A helix-borne lysine, with leucines a turn away on either side, marks the binding site on this target, the bacterial toxin 50 domain-containing protein of Streptobacillus felis. The binder was a nanobody, numbered here sequentially along its chain. All structures and binding effects below were computed, not measured.

Target sequence: MRELSKKEVKIKYSKNEFNKLQKLDNKTKIRKIESVDSLESAKKFFLERVRPETINKMENGAITGVGYNGETYTIRDYSKMGDQPVTIDINGNGFSNNKIKFIKK

Starting nanobody: QVKLEESGGGLVQAGRSLRLSCAASEHILWIEVMGWFRQAPGKERESVAVISLVGGSTSYADSVKGRFTISRDNAKKTLYLQMNSLKPEDTAVYYCAAVTLGRNTPDSWGQGTQVTVSS

Predicted complex (target, then binder):
């Protein structure tokens, strides 16, 4: 698939970068990213920060991956959450169940 | 897991158009790329058109550029291939395919739909 190869973007993500995101509901550990297409935004965020060889699809529908600083990212299955926004959980390397909710504008 | 179902194939005269559809059920979160492939008798399967679900970029085989358009609706559950100015050389079984997040090659395929272009 010649033209399907994406230019790899490899972001070493940190707590400092997380803390620059806008808080959701005044909660320090829950941030938001707004876009016209929240699912696409969440996939892009995940793929840019996760080592591709570590991506795993769990039986419960979640997708996991390990970041370049050793933290773990989890995208939760949006279809099972009803009206819940697509959410990425981040753990390890200074993260303790930090969340990013991807909000549709 | 990801179910792909093509429709819209058939017999058509050269110069006419067809629109193929591919319905993807249930695993839209897991899909990074979708595309259309085709296989004519005695030939290897070839890529026709592909679209990234992470940015919307598209790519086409040289033989179909300017004639075929890949698209999807805003719900991102249906993939389309608009095939204009059809030629007998476009005769093939057309397959919808998907690439799961983090993979480099298709890991889900539809059953295929026959497109036959008569001169």
């Amino acid at each position: 698939m010649r033209e399907l190869s994406k230019k790899e973007v490899k972001i070493k993500y940190s707590k400092n970068e997380f803390n620059k995101l806008q808080k959701l509901d005044n909660k320090t550990k829950i941030r938001k990213i707004e876009s016209v297409d929240s699912l696409e935004s969440a996939k892009k965020f995940f793929l840019e920060r996760v080592r591709p060889e570590t991506i795993n699809k769990m039986e419960n529908g979640a997708i996991t991956g390990v970041g370049y600083n050793g933290e773990t990212y989890t995208i939760r299955d949006y279809s099972k959450m009803g009206d819940q926004p697509v959410t990425i959980d981040i753990n390890g390397n200074g993260f303790s169940n930090n969340k990013i909710k991807f909000i549709k504008k | 897991q990801v179910k792909l179902e093509e429709s819209g194939g058939g017999l058509v005269q050269a110069g006419r158009s067809l629109r193929l559809s591919c319905a993807a059920s249930e695993h839209i979160l897991w899909i990074e790329v979708m595309g259309w492939f085709r296989q004519a008798p005695g030939k290897e399967r070839e890529s026709v058109a592909v679209i990234s679900l992470v940015g919307g970029s598209t790519s086409y085989a040289d033989s179909v550029k300017g004639r075929f358009t890949i698209s999807r609706d805003n719900a991102k559950k249906t993939l389309y291939l608009q095939m204009n100015s059809l030629k007998p050389e476009d005769t093939a079984v057309y397959y919808c395919a998907a690439v799961t997040l983090g993979r480099n090659t298709p890991d889900s395929w539809g059953q295929g739909t026959q497109v036959t272009v008569s001169s």

Each candidate was built from, and compared with, the best design so far, called the parent sequence.

## Candidate 1: G102→V

With G102→V, predicted binding weakened. This CDR3 glycine had only grazed the target's L47, P52 and I55, and the valine variant had no reliable pose. A branched side chain may have suited the loop poorly, though the contacts could not show this.

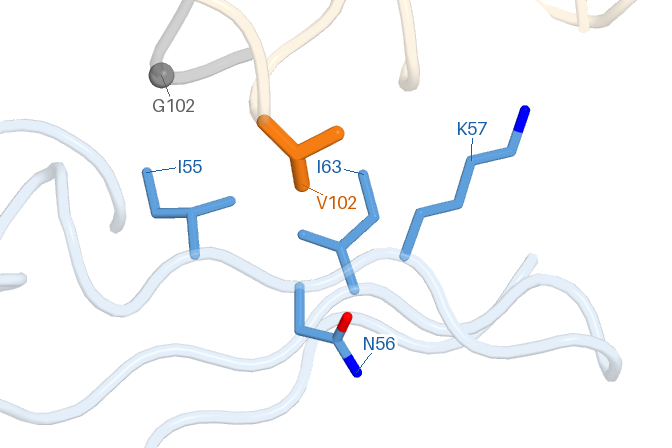
G102→V overlaid on the parent pose near target I55, K57 and I63, with the old side chain gray, the new one orange and target residues blue. Only one of the repeated predictions is pictured each time, with dashes for its possible hydrogen bonds; the description keeps to bonds found in a majority of the models.

## Candidate 2: V33→N + L101→D

After V33→N + L101→D, the binder was predicted to hold the target far more loosely. V33 in CDR1 had brushed target L4, while L101 in CDR3 had rested against target K43, L47 and I63. No dependable pose remained. A carboxylate would be costly on that greasy patch, although neither substitution was tested alone.

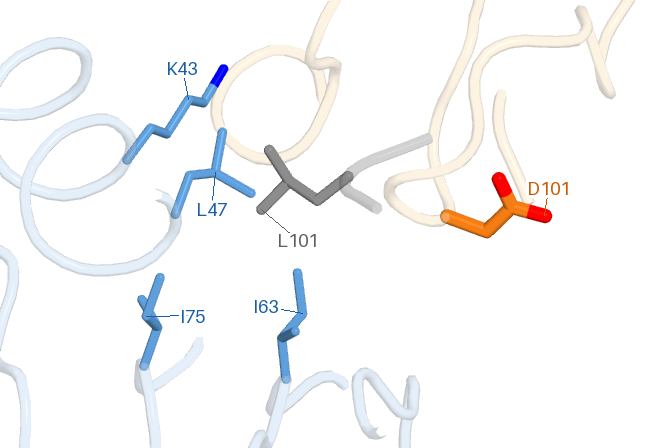
L101→D overlaid on the parent pose beside target K43, L47 and I63.

## Candidate 3: E32→Q + S59→N

The E32→Q + S59→N variant engaged the target less strongly in the prediction. E32 in CDR1 had lain against target L47 and formed a salt bridge with target K6, whereas S59 in CDR2 had no stable contact. The new pose was uncertain, but neutral glutamine cannot form a salt bridge, a plausible source of the loss.

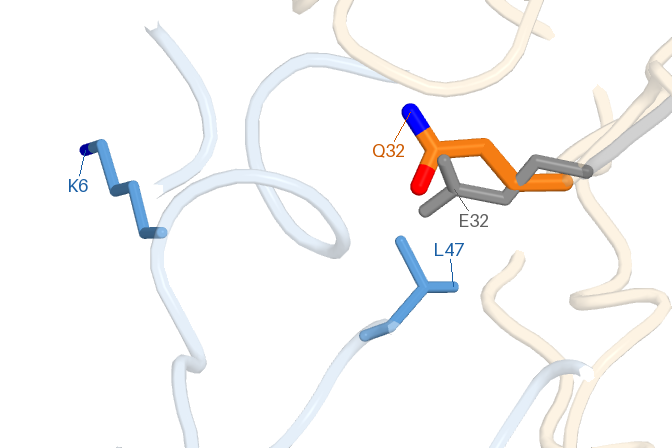
E32→Q beside target K6 and L47.

## Candidate 4: P106→G

Computation placed P106→G below the parent sequence. The CDR3 proline had packed against target M1, and the variant could not be docked with confidence. Glycine removes both a nonpolar ring and a backbone restraint, and either loss may have mattered.

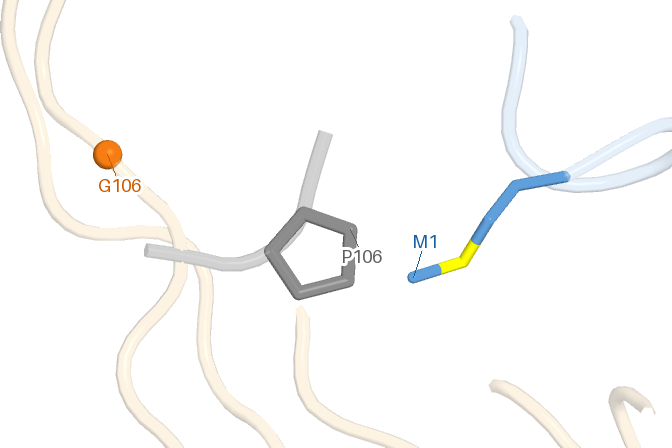
P106→G overlaid on the parent pose beside target M1.

## Candidate 5: H27→E + G55→R

When H27→E + G55→R was made, expected binding was poorer. H27 in CDR1 had no lasting contact, while the backbone of G55 in CDR2 had hydrogen-bonded to target E40. Arginine might seem a natural partner for that glutamate, but no trustworthy pose emerged, leaving the cause unresolved.

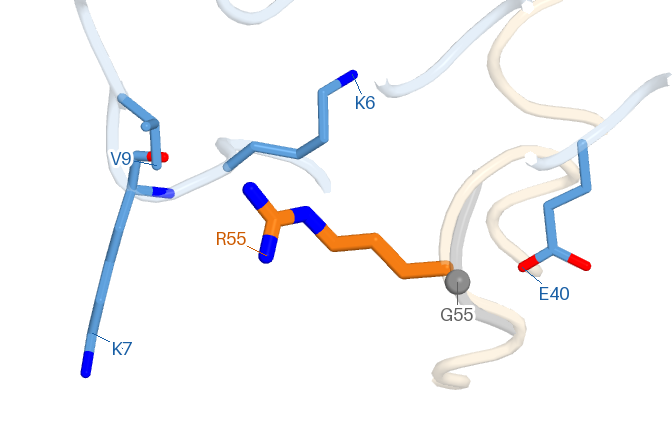
G55→R overlaid on the parent pose near target K6, K7 and E40.

## Candidate 6: L29→T + G55→T

With L29→T + G55→T, modelled binding fell. L29 in CDR1 had nestled against target L39, K43 and I75, and G55 had made its backbone bond to target E40. The variant's pose was unreliable. Smaller, more polar threonine probably covered the leucine's patch less well, though the second substitution may have contributed.

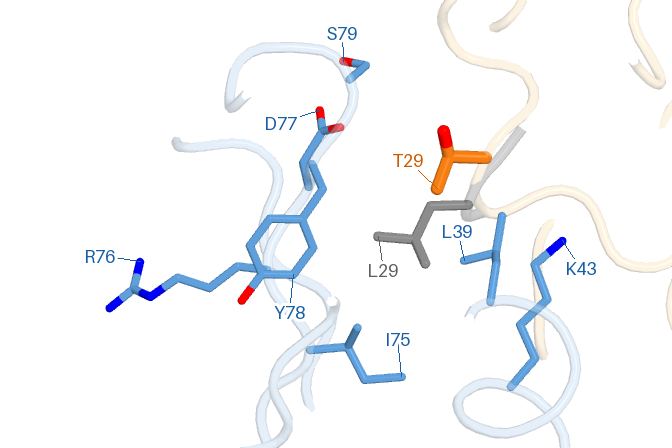
L29→T near target L39, K43 and I75.

## Candidate 7: I28→F + W30→A

After I28→F + W30→A, the predicted hold on the target was tighter. In CDR1, F28 kept the isoleucine's packing on target L39 and its backbone hydrogen bond to target K43. W30 had spread across target K57, G61, A62, I63 and D77, whereas alanine only skimmed K57 and I63.

Meanwhile, binder L29 left target L39 and gained I63 and R76, and framework N74 reached target D37. Removing the tryptophan may have let the neighbouring leucine settle better, but the credit belonged to the pair. This became the parent sequence.

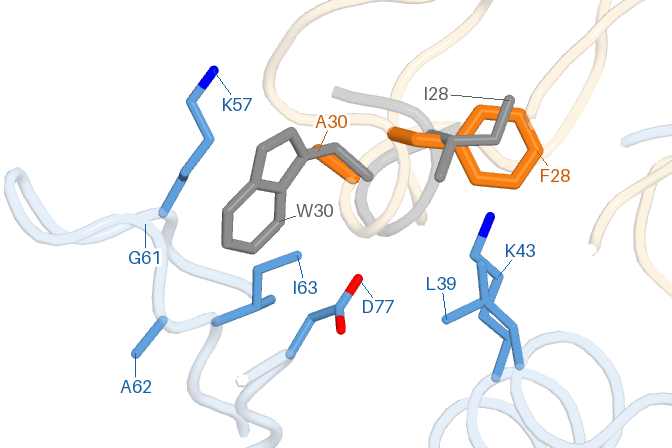
I28→F + W30→A among target L39, K43, K57, I63 and D77.

## Candidate 8: F28→Y + G35→D

The F28→Y + G35→D variant was computed to engage the target more strongly. Tyrosine preserved the contacts with target L39 and K43. At the end of CDR1, position 35 traded a faint contact with target M1 for one with R2, whose positive charge may have suited aspartate, although no salt bridge appeared between them.

In the binder's framework, S47 met target R2, R72 formed a salt bridge with target D37, and N74 shifted from target D37 to L39. Both substitutions were carried forward.

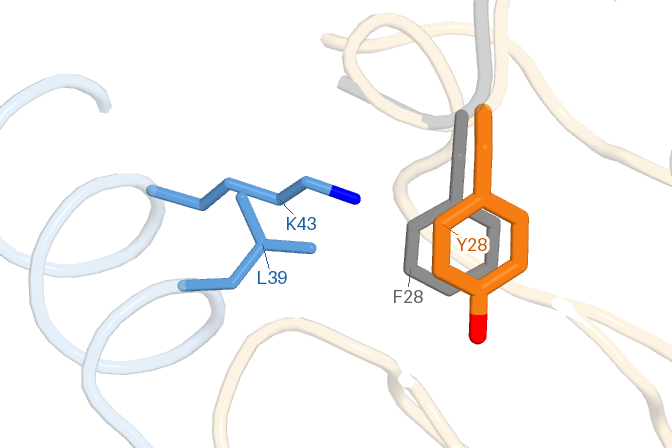
F28→Y beside target L39 and K43.

## Candidate 9: D35→G + L101→I

The prediction put D35→G + L101→I far below the parent sequence. Position 35 drifted back from target R2 to M1. Isoleucine at 101 kept target L47, packed on I55 and made a backbone hydrogen bond to K57, but gave up K43 and I63.

Binder E32 also lost its salt bridge to target K6, and binder S47 lost target R2. New packing on target M1 and K43 elsewhere did not compensate. Either the altered branching at 101 or the missing aspartate could have been responsible.

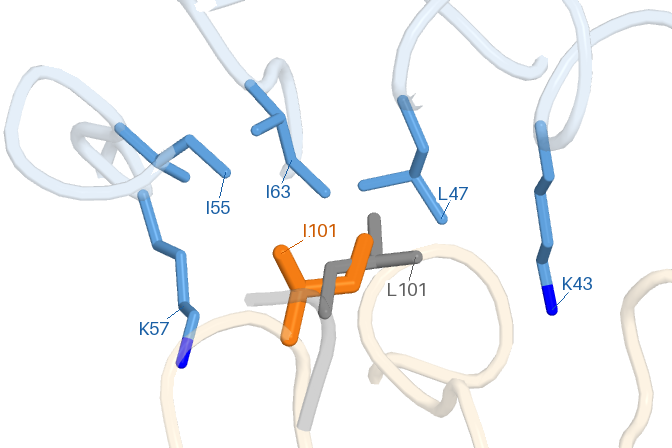
L101→I among target K43, L47, I55, K57 and I63.

## Candidate 10: L29→F + L53→Y

When L29→F + L53→Y was made, expected binding was far poorer. L29 had fitted against target I63, I75, R76 and D77, with a backbone bond to K43, while L53 in CDR2 had lightly touched target E40 and K43. No credible pose was found, so crowding by one or both rings remained only an inference.

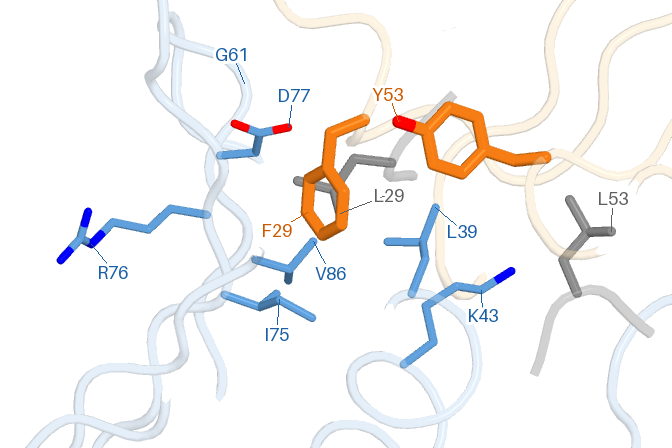
L29→F + L53→Y near target K43, I75, R76 and D77.

## Candidate 11: G55→D

With G55→D, predicted binding improved. Like the parent's glycine, the aspartate made only glancing contact with target E40. Binder L53 gained a backbone hydrogen bond to target K43, while binder Y28 lost its own and binder R72 lost its salt bridge to target D37.

These contacts did not clearly explain the gain. Aspartate may have favored a useful CDR2 shape, or suited the nearby target lysines, in a way arginine and threonine would not. It joined the parent sequence.

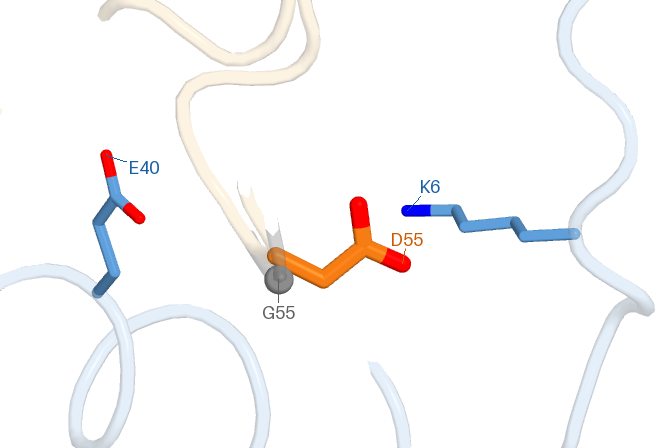
G55→D near target K6 and E40.

## Candidate 12: A30→W + L53→Y

After A30→W + L53→Y, the modelled grip was far looser. The restored tryptophan packed on target K57 and I63, which alanine had only skimmed, but tyrosine lost L53's backbone bond to target K43. Binder L29 also lost target R76, binder L101 lost target I55, and binder N74 lost a hydrogen bond to target E40. The added bulk seemed to displace better contacts.

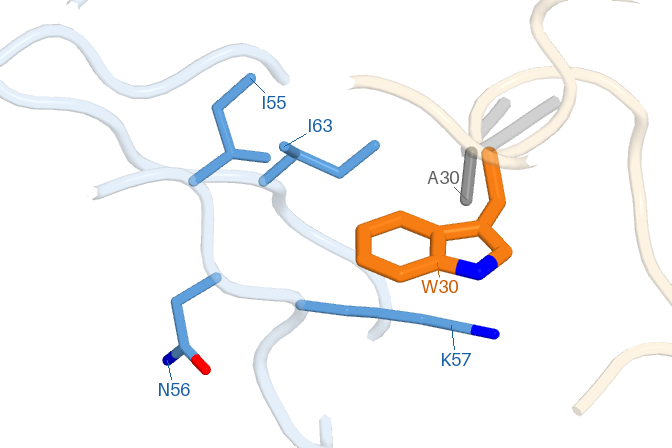
A30→W beside target I55, K57 and I63.

## Candidate 13: Y28→F + G56→Y

The Y28→F + G56→Y variant was predicted to engage the target far less strongly. F28 stayed on target L39 and regained the backbone bond to K43. In CDR2, where glycine had grazed target E40, Y56 packed on D37 and E40 and hydrogen-bonded to D37. Binder R72 recovered its salt bridge to target D37, and only binder L101's contact with target I55 disappeared. The richer interface did not explain so large a drop.

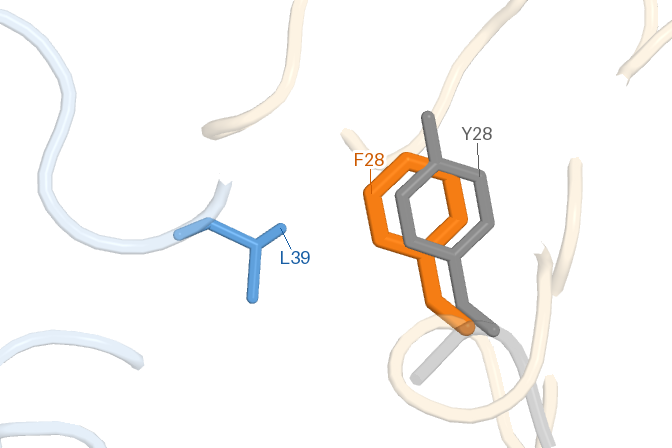
Y28→F beside target L39.

## Candidate 14: T58→I + G102→P

Computation placed T58→I + G102→P about level with the parent sequence. Position 58 in CDR2 still just brushed target L4, and proline moved position 102's light contact to target K57. Binder T100 and L101 gained hydrogen bonds to that lysine, and binder L29 gained target K43. However, L101 lost target K43 and I55, and binder E32 lost target L47. The changes apparently cancelled, and the parent sequence was kept.

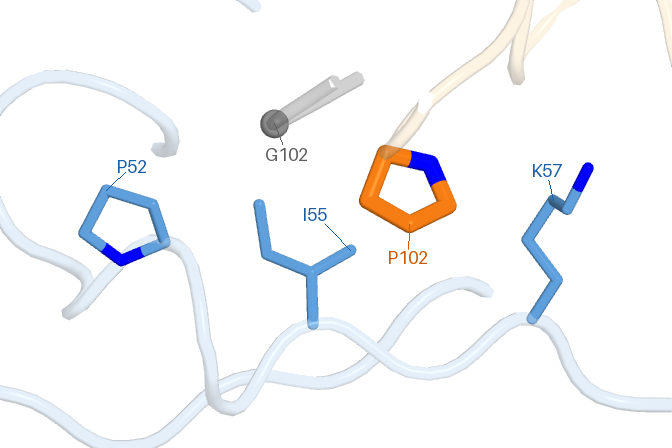
G102→P near target P52, I55 and K57.

## Candidate 15: G102→D

When G102→D was made, expected binding was comparable. Unlike the barely engaged glycine, aspartate packed on target I55 and K57 and formed a salt bridge with K57. Binder T100 and D107 also bonded to that lysine, but binder R103 brought a like charge close. Repulsion and the cost of shedding water may have offset the new bonds, and the substitution was not retained.

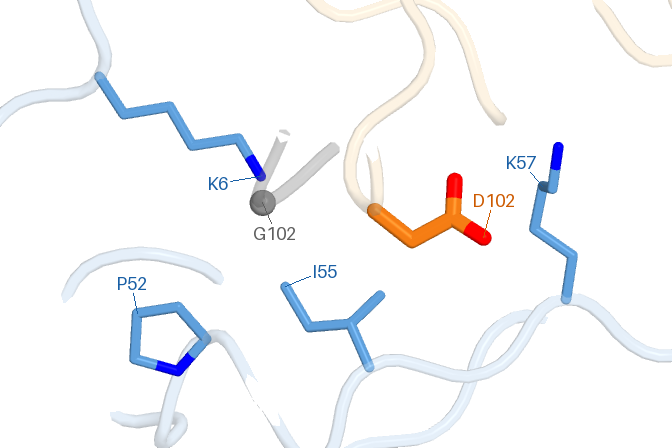
G102→D beside target P52, I55 and K57.

## Candidate 16: L29→S + G56→F

With L29→S + G56→F, predicted binding weakened sharply. L29 had lain against target I63, I75, R76 and D77, and G56 had been at the edge of target E40. No reliable pose resulted. Serine probably left the leucine's niche underfilled, while a ring at 56 may have strained CDR2.

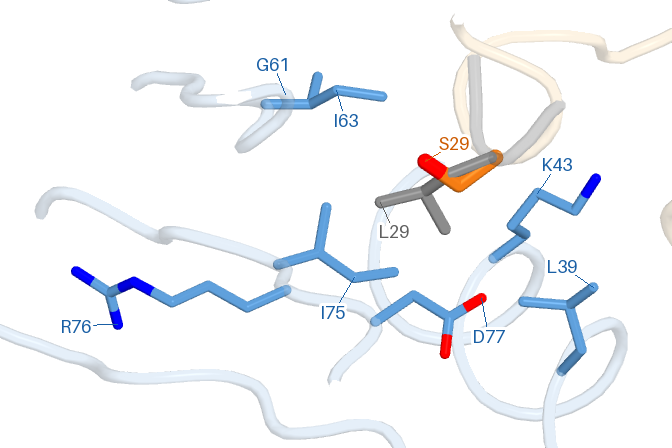
L29→S overlaid on the parent pose among target I63, I75, R76 and D77.

## What this target wants

The best design was candidate 11, carrying I28→Y + W30→A + G35→D + G55→D. It had a confidently modelled interface and was predicted to bind far better than the starting nanobody.

Final nanobody: QVKLEESGGGLVQAGRSLRLSCAASEHYLAIEVMDWFRQAPGKERESVAVISLVDGSTSYADSVKGRFTISRDNAKKTLYLQMNSLKPEDTAVYYCAAVTLGRNTPDSWGQGTQVTVSS

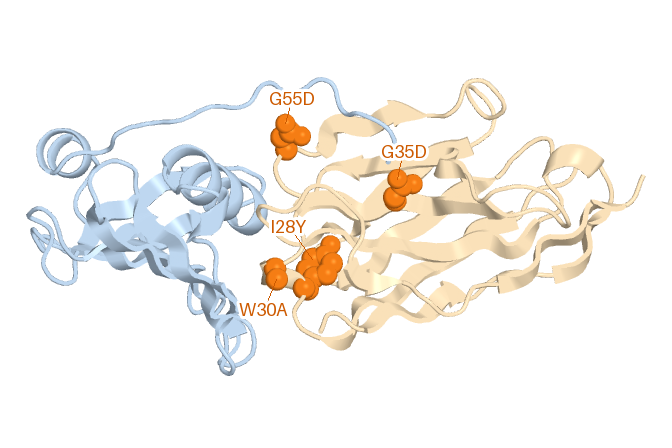
The whole final complex, with the target pale blue, the binder pale orange and side chains that differ from the start shown as orange spheres.

The predictions favored two leucines as anchors: binder L29 against target I63, I75, R76 and D77, and binder L101 against target K43, L47, I55 and I63. Target K43 was the hub, hydrogen-bonding to the backbones of binder I31 and L53 and packing against binder V54. Around it, the favored design had an aromatic ring at 28 on target L39, a small residue at 30, aspartates at 35 and 55, glutamate at 32 against target L47, and proline at 106 on target M1. Framework R72 and N74 supplied polar partners for the target's acidic D37 and E40.

The predictions disfavored variants that replaced either leucine anchor or put aromatic rings at binder positions 53 or 56, although all of these carried a second substitution. They also disfavored valine at 102 and glycine at 106. Extra bonds to target K57 brought no predicted gain, so preserving the nonpolar fit looked more valuable than adding contacts at its rim.